Designing a nanobody against a VapC family toxin

The target is a VapC family toxin of a type II toxin-antitoxin system from Candidatus Woesearchaeota, possibly just one domain of the protein. The binding site is mostly helical and mixes charged residues with hydrophobic ones.

Target sequence: MRYFFDTYALVEIAEGSLSYEKYLESDAVTLKDNLAELYYFLLKKYDDKTADFFLDKFSKIAVELPITFIAKAMIFKHNHTKTRFSYIDCLGYIYSLENKRIFLTGDRAFEGMENVELVR

Starting nanobody: QVQLQESGGGLVQAGGSLRLSCAASGSVSPTDDMGWYRQAPGKQREFVAISNVSDPATAGSVKGRFTISRDNAKNTVYLQMNSLEPEDTAVYYCNVWLVIDQYWGQGTQVTVSA

Predicted complex (target, then binder):
């Protein structure tokens, strides 16, 4: 299975979540934007050395967001204002759809949406 | 593939010390990062410490009390746990990172009595 790891998934994996163990050997990617969110979460909860370690590990699966996906993601965000998805949520979700990757998240805002695997 | 064997767990009084060991075998390199996580009863597993050759990281909740170290010749990582508190009671798991893939040991129980 081919996945996109959103920030929720990255955090769970970094913290050793049992429910995310089966995804560790998958073909997975993430965006640099998600890594920025991960780093800030780890910096707040732990320290800069911990955040540096996980940034380095997940940088190995970071991909570039094609410019053409920005418009699609922002149109998606505009059409879903009531759910209040972040910019980064929309970028990752649209990247996942366009690249035929399953969007892996535990954020309930995505519950019932196409191409989402919700894992808490 | 990769096999991890933890040892050194047990029962200890508050304020005491334990040293955990985790030996790695199989397809593991001295440059692969190894770490410790723990799972307290009824809680999710949480990060404790990670070691590479030169720049270990330790979770803030145990910083100053726990020290991670590594013997690369033996592919073995250690967790020195000092000033143990009842809240440190958990199953302690060793892992190794192969890029983003992780392999886990079976865990060793640490119980800290008041």
């Amino acid at each position: 299975m081919r996945y996109f790891f959103d920030t929720y998934a990255l955090v769970e994996i970094a913290e050793g979540s049992l429910s995310y163990e089966k995804y560790l050997e998958s073909d997975a990617v993430t965006l640099k934007d998600n890594l920025a969110e991960l780093y800030y979460f780890l910096l707040k909860k732990y320290d800069d050395k911990t955040a540096d370690f996980f940034l380095d590990k997940f940088s190995k699966i970071a991909v570039e967001l094609p410019i053409t996906f920005i418009a699609k993601a922002m149109i998606f965000k505009h059409n879903h204002t009531k759910t209040r998805f972040s910019y980064i949520d929309c970028l990752g979700y649209i990247y996942s759809l366009e690249n035929k990757r399953i969007f892996l998240t535990g954020d309930r805002a995505f519950e019932g949406m196409e191409n989402v695997e919700l894992v808490r | 593939q990769v096999q991890l064997q933890e040892s050194g767990g047990g029962l200890v009084q508050a304020g005491g010390s334990l040293r955990l060991s985790c030996a790695a075998s199989g397809s593991v390199s001295p440059t692969d990062d190894m770490g410790w996580y723990r799972q307290a009863p009824g809680k999710q597993r949480e990060f404790v410490a990670i070691s590479n050759v030169s720049d270990p990281a330790t979770a803030g909740s145990v910083k100053g009390r726990f020290t991670i170290s590594r013997d690369n010749a033996k592919n073995t990582v250690y967790l020195q746990m000092n000033s143990l508190e009842p809240e440190d009671t958990a199953v302690y798991y060793c892992n190794v990172w192969l890029v983003i893939d992780q392999y886990w040991g079976q865990g060793t129980q640490v119980t800290v009595s008041a």

All structures and outcomes here are computed predictions, plausible but untested by experiment. Numbering runs sequentially along each chain, without an antibody numbering scheme.

At the start, the binder's framework meets target A14 to G16, L18, E21 and the stretch from Y46 to F54. CDR1 and CDR2 lie by target K49, F53 and K57, while CDR3 reaches target L24, E25 and F53 to I61. Mutations are always in the binder, and each candidate is built on and compared with the current lead, initially the starting nanobody.

What does A57N + V99I + I100T do across CDR2 and CDR3?

Result: The candidate ranks lower. In the current lead, binder A57, V99 and I100 rest against target K49, K60 and the F58/I61 pair, respectively. The candidate has no reliable pose, but a polar threonine plausibly suits that hydrophobic pair poorly.

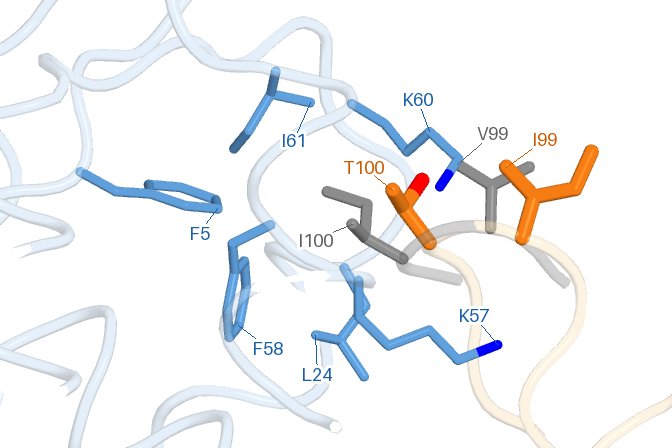
I100T and V99I near target F58, K60 and I61, with old side chains gray, new ones orange and target residues blue. Here and below, any dashes link polar atoms that lie close in one sampled model; the description keeps to bonds found in a majority of the models.

How does D33H + W97F, in CDR1 and CDR3, compare?

Result: It is predicted to bind far worse. Binder D33 forms a salt bridge with target K57 and touches F53, while binder W97 covers target F53, F54 and K57. Losing the charge and shrinking the ring could each matter, and no dependable pose separates them.

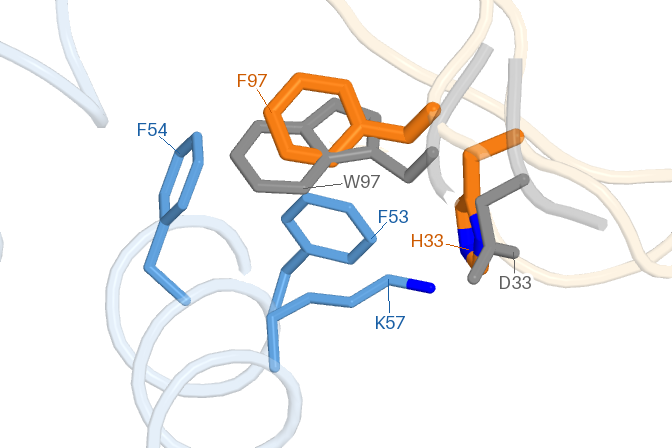
W97F and D33H with target F53, F54 and K57.

What about D33L + D55Q + Q102Y, one mutation in each CDR?

Result: This underperforms badly in silico, with an uncertain pose. It removes the acids that pair with target K57 and K49 and enlarges the side chain beside target L24. The lost charge pairs are a possible cause.

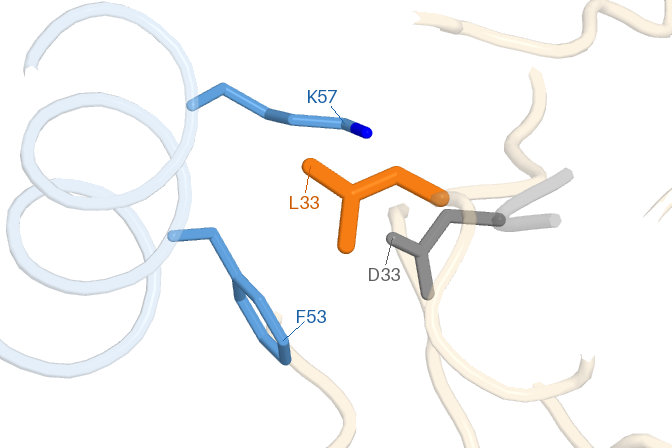
D33L with target F53 and K57.

How does D55A + W97Q + I100L fare?

Result: It ranks far lower. The mutations remove the bridge to target K49, the large ring on target F53 and F54, and the isoleucine on target F58 and I61. Without a trustworthy pose, none can be singled out.

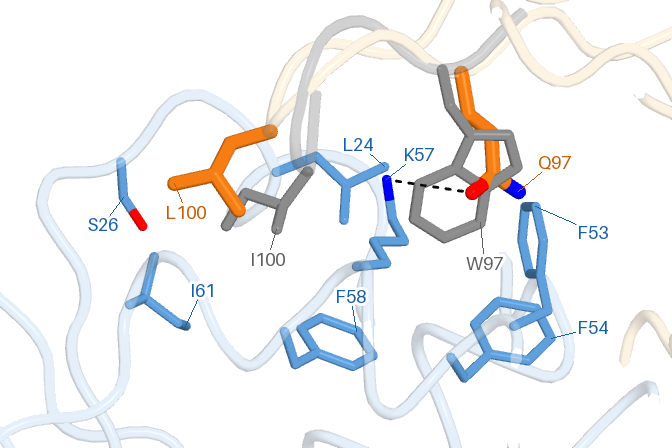
I100L and W97Q with target F53, F54, K57, F58 and I61.

What follows from I100Y + D101E in CDR3?

Result: Predicted binding is much weaker, and the model cannot place the binder with confidence. Tyrosine may be too bulky for target F58 and I61, while glutamate keeps a negative charge beside target E25.

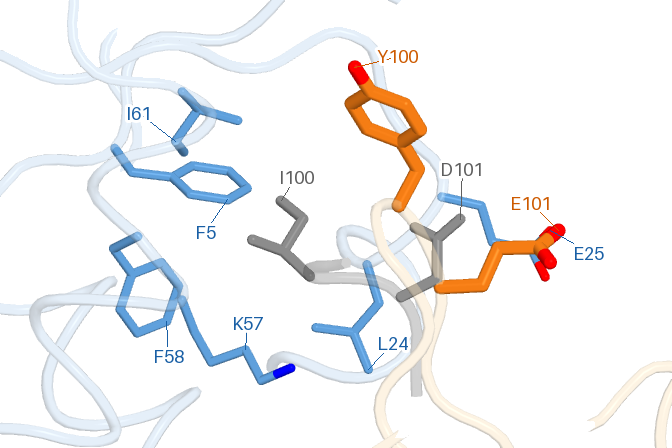
I100Y and D101E, overlaid on the earlier design's pose, near target E25, F58 and I61.

What does I100L do alone?

Result: The ranking is essentially unchanged, so the current lead stays. Leucine keeps the contacts with target F58 and I61 and adds K57. Binder V99 loses target K60, and binder D101 and Y103 lose target E25, which may offset the gain.

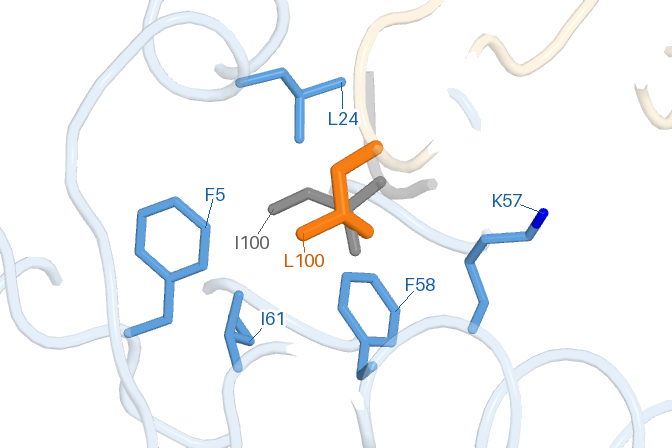
I100L with target K57, F58 and I61.

And D101V, at the next CDR3 position?

Result: It is predicted to bind better and becomes the current lead. Aspartate sat against target E25, whereas valine touches both E25 and L24. Relieving like-charge repulsion and adding hydrophobic contact probably outweigh two losses: binder Q102's packing on target L24 and binder Y103's hydrogen bond to target E25.

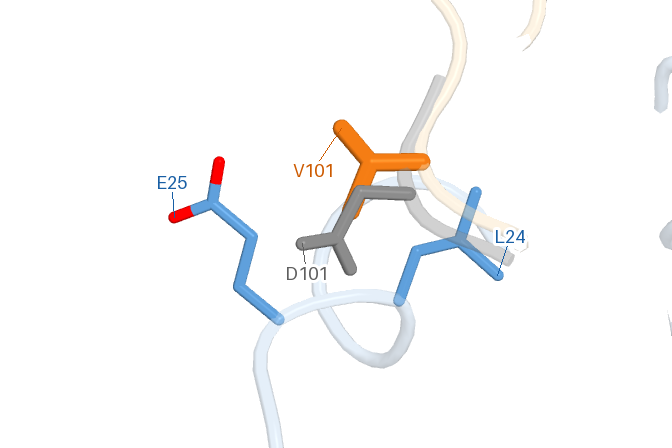
D101V with target L24 and E25.

With V101 in place, how does W97E + V99G + I100L compare?

Result: It ranks far lower and has no reliable pose. Glutamate replaces the ring on target F53, F54 and K57, and glycine removes the side chain on target K60. An acid may be costly beside two phenylalanines, even with a lysine nearby.

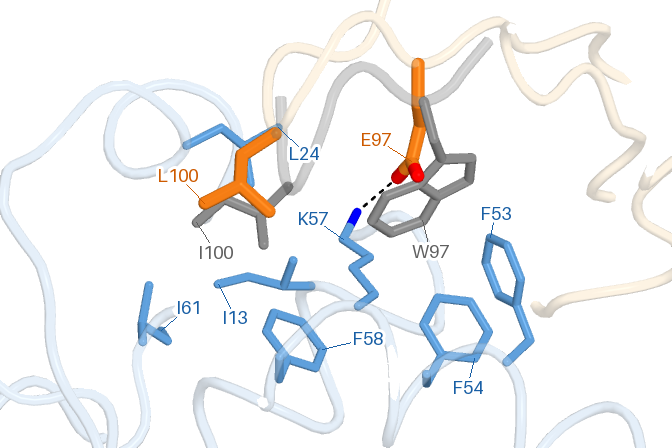
I100L and W97E with target F53, F54, K57, F58 and I61.

What happens with D55S + I100R + Q102M?

Result: The candidate is predicted to bind more weakly. Serine only grazes target K49, and arginine leaves target F58 and I61 to hydrogen bond with the backbone of S26. Methionine gains contact with target L24, as does binder R45 with target G16, but binder W97 and V99 lose target F53 and K60. Vacating the hydrophobic patch is a likely cost.

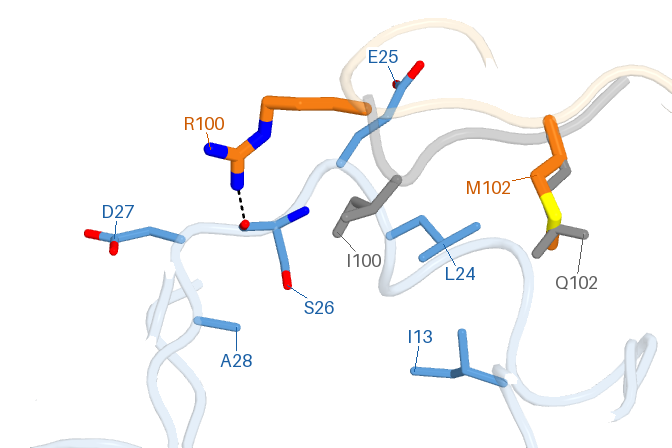
I100R and Q102M near target L24, E25 and S26, with the old binder overlaid on the new pose.

How about P30A + D55A, in CDR1 and CDR2?

Result: It ranks about level, and the current lead is kept. Binder position 30 has no lasting target contact either way. Alanine at 55 gives up the salt bridge to target K49, suggesting that this bridge is dispensable.

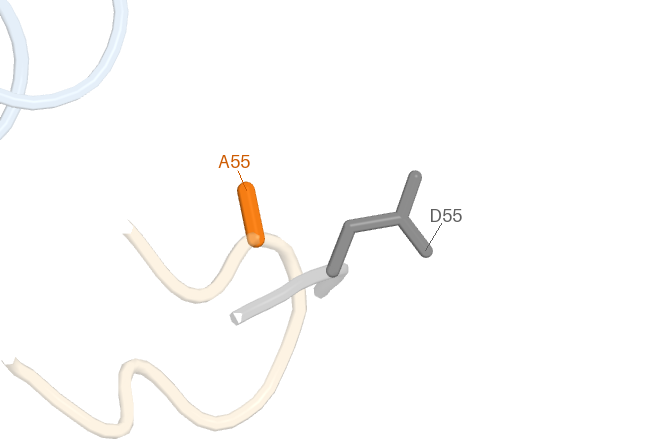
D55A, with the old binder overlaid on the new pose and no target residue near enough to draw.

What does I50Y + V101R + Q102I do in CDR2 and CDR3?

Result: It underperforms by a wide margin in silico. Tyrosine extends from target F53 to F54, arginine keeps target E25 but loses L24, and isoleucine takes up L24. Binder W104 gains target E21, while binder W97 and I100 lose target F53 and I61. The tyrosine may compete with W97 for space.

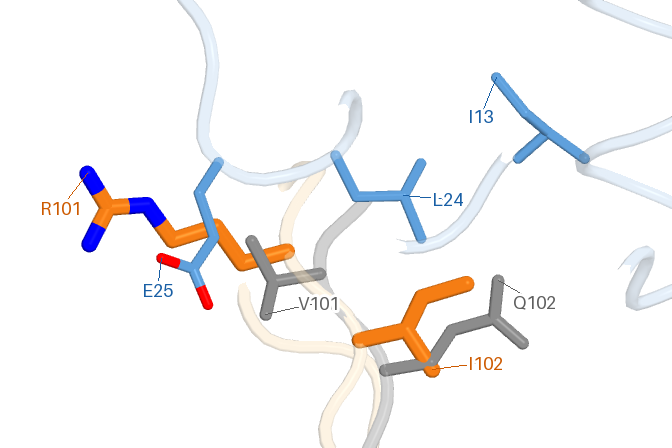
V101R and Q102I with target I13, L24 and E25.

How does the CDR3 pair W97L + I100S fare?

Result: Far weaker binding is predicted, with no settled pose. Both side chains shrink over the target's hydrophobic stretch from F53 to I61, and polar serine seems a poor partner for F58 and I61.

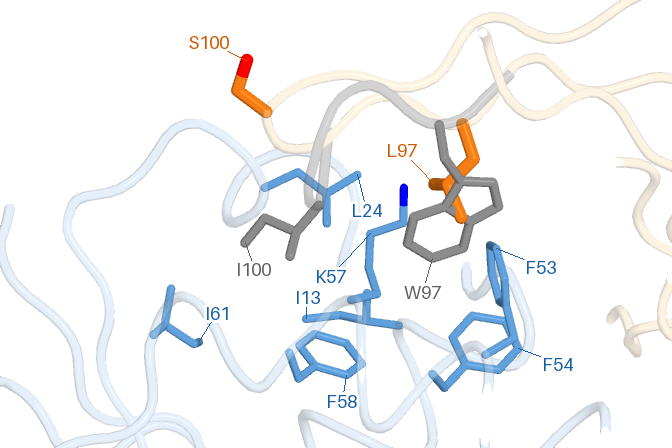
W97L and I100S with target F53, F54, F58 and I61.

What about D33I + I100Y?

Result: It ranks far lower, and its pose is uncertain. Isoleucine cannot form the salt bridge to target K57, and tyrosine again adds bulk by target F58 and I61. Either could be responsible.

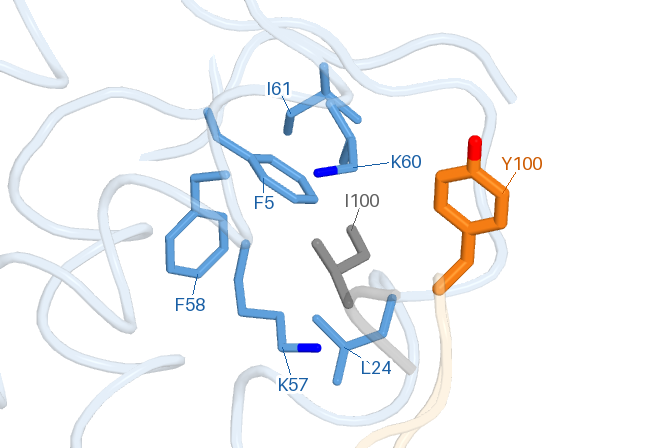
I100Y, overlaid on the earlier design's pose, near target K57, F58 and I61.

What comes of D33P + A57G, in CDR1 and CDR2?

Result: The candidate is predicted to bind much worse. Proline still touches target F53 and K57 but loses the salt bridge. Glycine drops a marginal contact with target T50, and binder Q102 gains target L24. The missing charge is a likely cause, although both mutations may also alter loop shape.

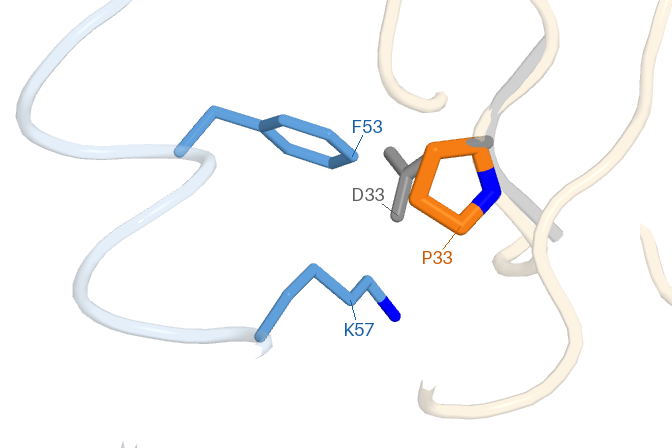
D33P with target F53 and K57.

How does S29T + W97E + I100L compare?

Result: It falls far behind in silico, without a dependable pose. Binder S29 has no stable target contact, and I100L alone was neutral, so suspicion falls on the glutamate facing target F53 and F54.

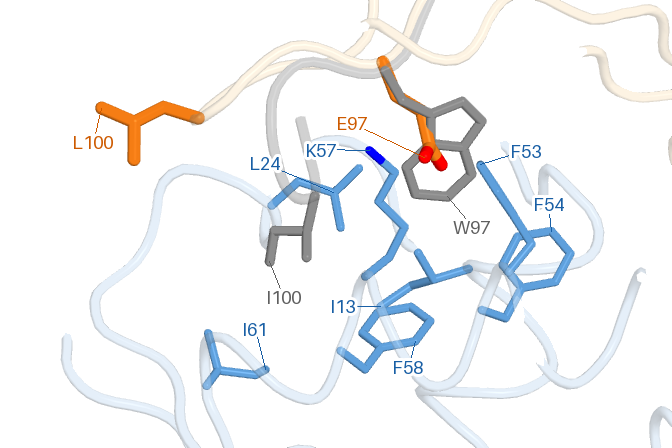
I100L and W97E, overlaid on the earlier design's pose, near target F53, F54, K57 and F58.

What does W97Q + V99G + I100L do in CDR3?

Result: It is predicted to bind more tightly and becomes the current lead. Glutamine keeps only target K57 of the tryptophan's partners. Glycine trades contact with target K60 for a backbone hydrogen bond to K57, leucine covers target K57, F58 and I61, and binder Q102 regains target L24.

The earlier W97E + V99G + I100L differs only at 97, so the model clearly prefers the neutral amide to the acid. Yet W97Q + I100L ranked far lower alongside D55A, with V99 and D101 present. Glutamine therefore seems to depend on its neighbors, perhaps on glycine letting the loop settle.

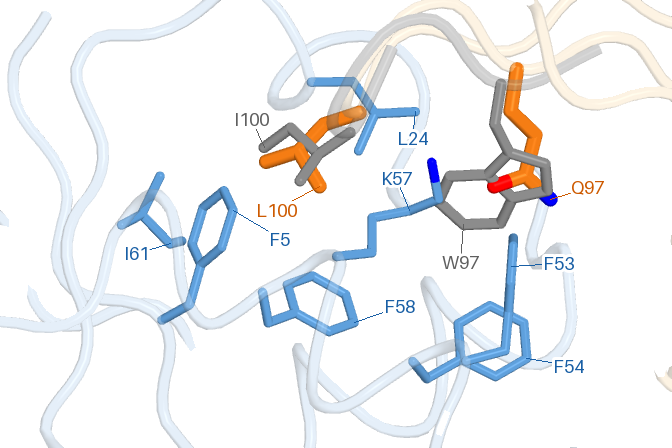
I100L and W97Q with target F53, F54, K57, F58 and I61.

On this background, how does I50Y + G99E fare?

Result: It ranks far lower. Tyrosine still touches target F53 and glutamate keeps the backbone bond to target K57, but binder L100 loses K57. So small a change hardly explains the drop, though crowding at 50 or strain at 99 is possible.

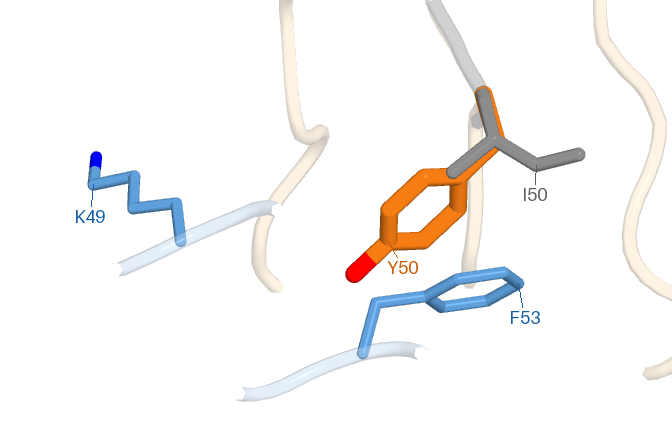
I50Y with target K49 and F53.

What about T58V + L98K, in CDR2 and CDR3?

Result: The candidate outperforms the current lead in silico and replaces it. Binder position 58 only brushes target D47 and T50 before and after, and 98 has no persistent target contact. The contacts explain neither the gain nor which mutation supplies it.

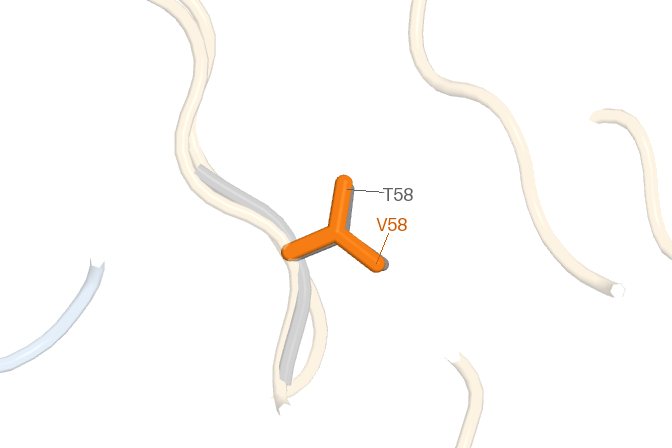
T58V, with no target residue near enough to draw.

How does Q97E + V101Y compare in CDR3?

Result: It is predicted to bind far more weakly, with no reliable pose. In the current lead, binder Q97 hydrogen bonds to target K57 and binder V101 rests on target E25. The drop fits the earlier results for glutamate at 97, although the bulky tyrosine may contribute.

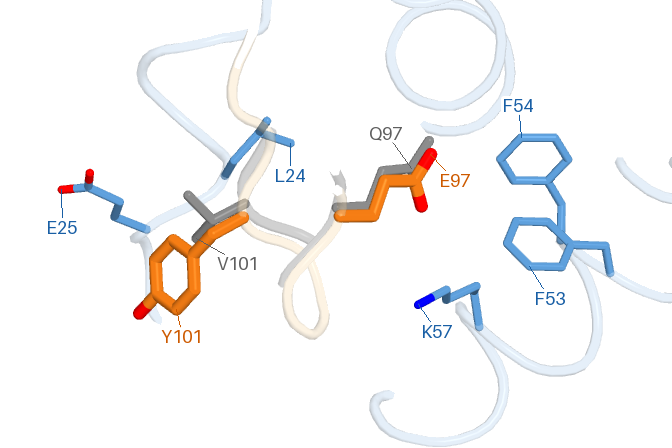
Q97E and V101Y with target L24, E25, F53, F54 and K57.

The best design overall carries T58V + W97Q + L98K + V99G + I100L + D101V. It ranks far higher than the start, and its predicted interface is confident.

Final nanobody: QVQLQESGGGLVQAGGSLRLSCAASGSVSPTDDMGWYRQAPGKQREFVAISNVSDPAVAGSVKGRFTISRDNAKNTVYLQMNSLEPEDTAVYYCNVQKGLVQYWGQGTQVTVSA

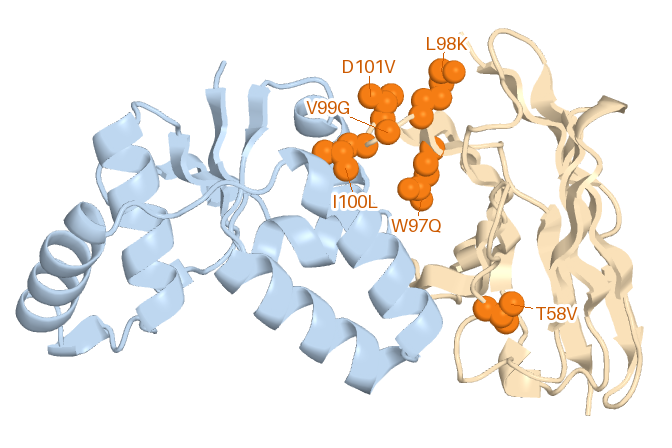
The final complex, with the target pale blue, the binder pale orange and side chains that differ from the start as orange spheres.

The predictions favor a binder that surrounds target K57, with an acid at 33 for a salt bridge, glutamine at 97 and the backbone of glycine 99 for hydrogen bonds, and leucine at 100 reaching on to target F58 and I61. They also favor a compact nonpolar side chain at 101, beside target E25. Binder I50 covers target F53, and binder F47 covers target Y46, T50 and F54. Binder Y37, Q102 and W104 hydrogen bond to target A14, I13 and E21, respectively, although the framework contacts were never varied. The bridge from binder D55 to target K49 appears optional.

The predictions disfavor glutamate at 97 and the original aspartate at 101. Replacing D33, putting tyrosine at 50, or putting polar, charged or aromatic side chains at 100 also accompanies lower rankings, though always together with other mutations.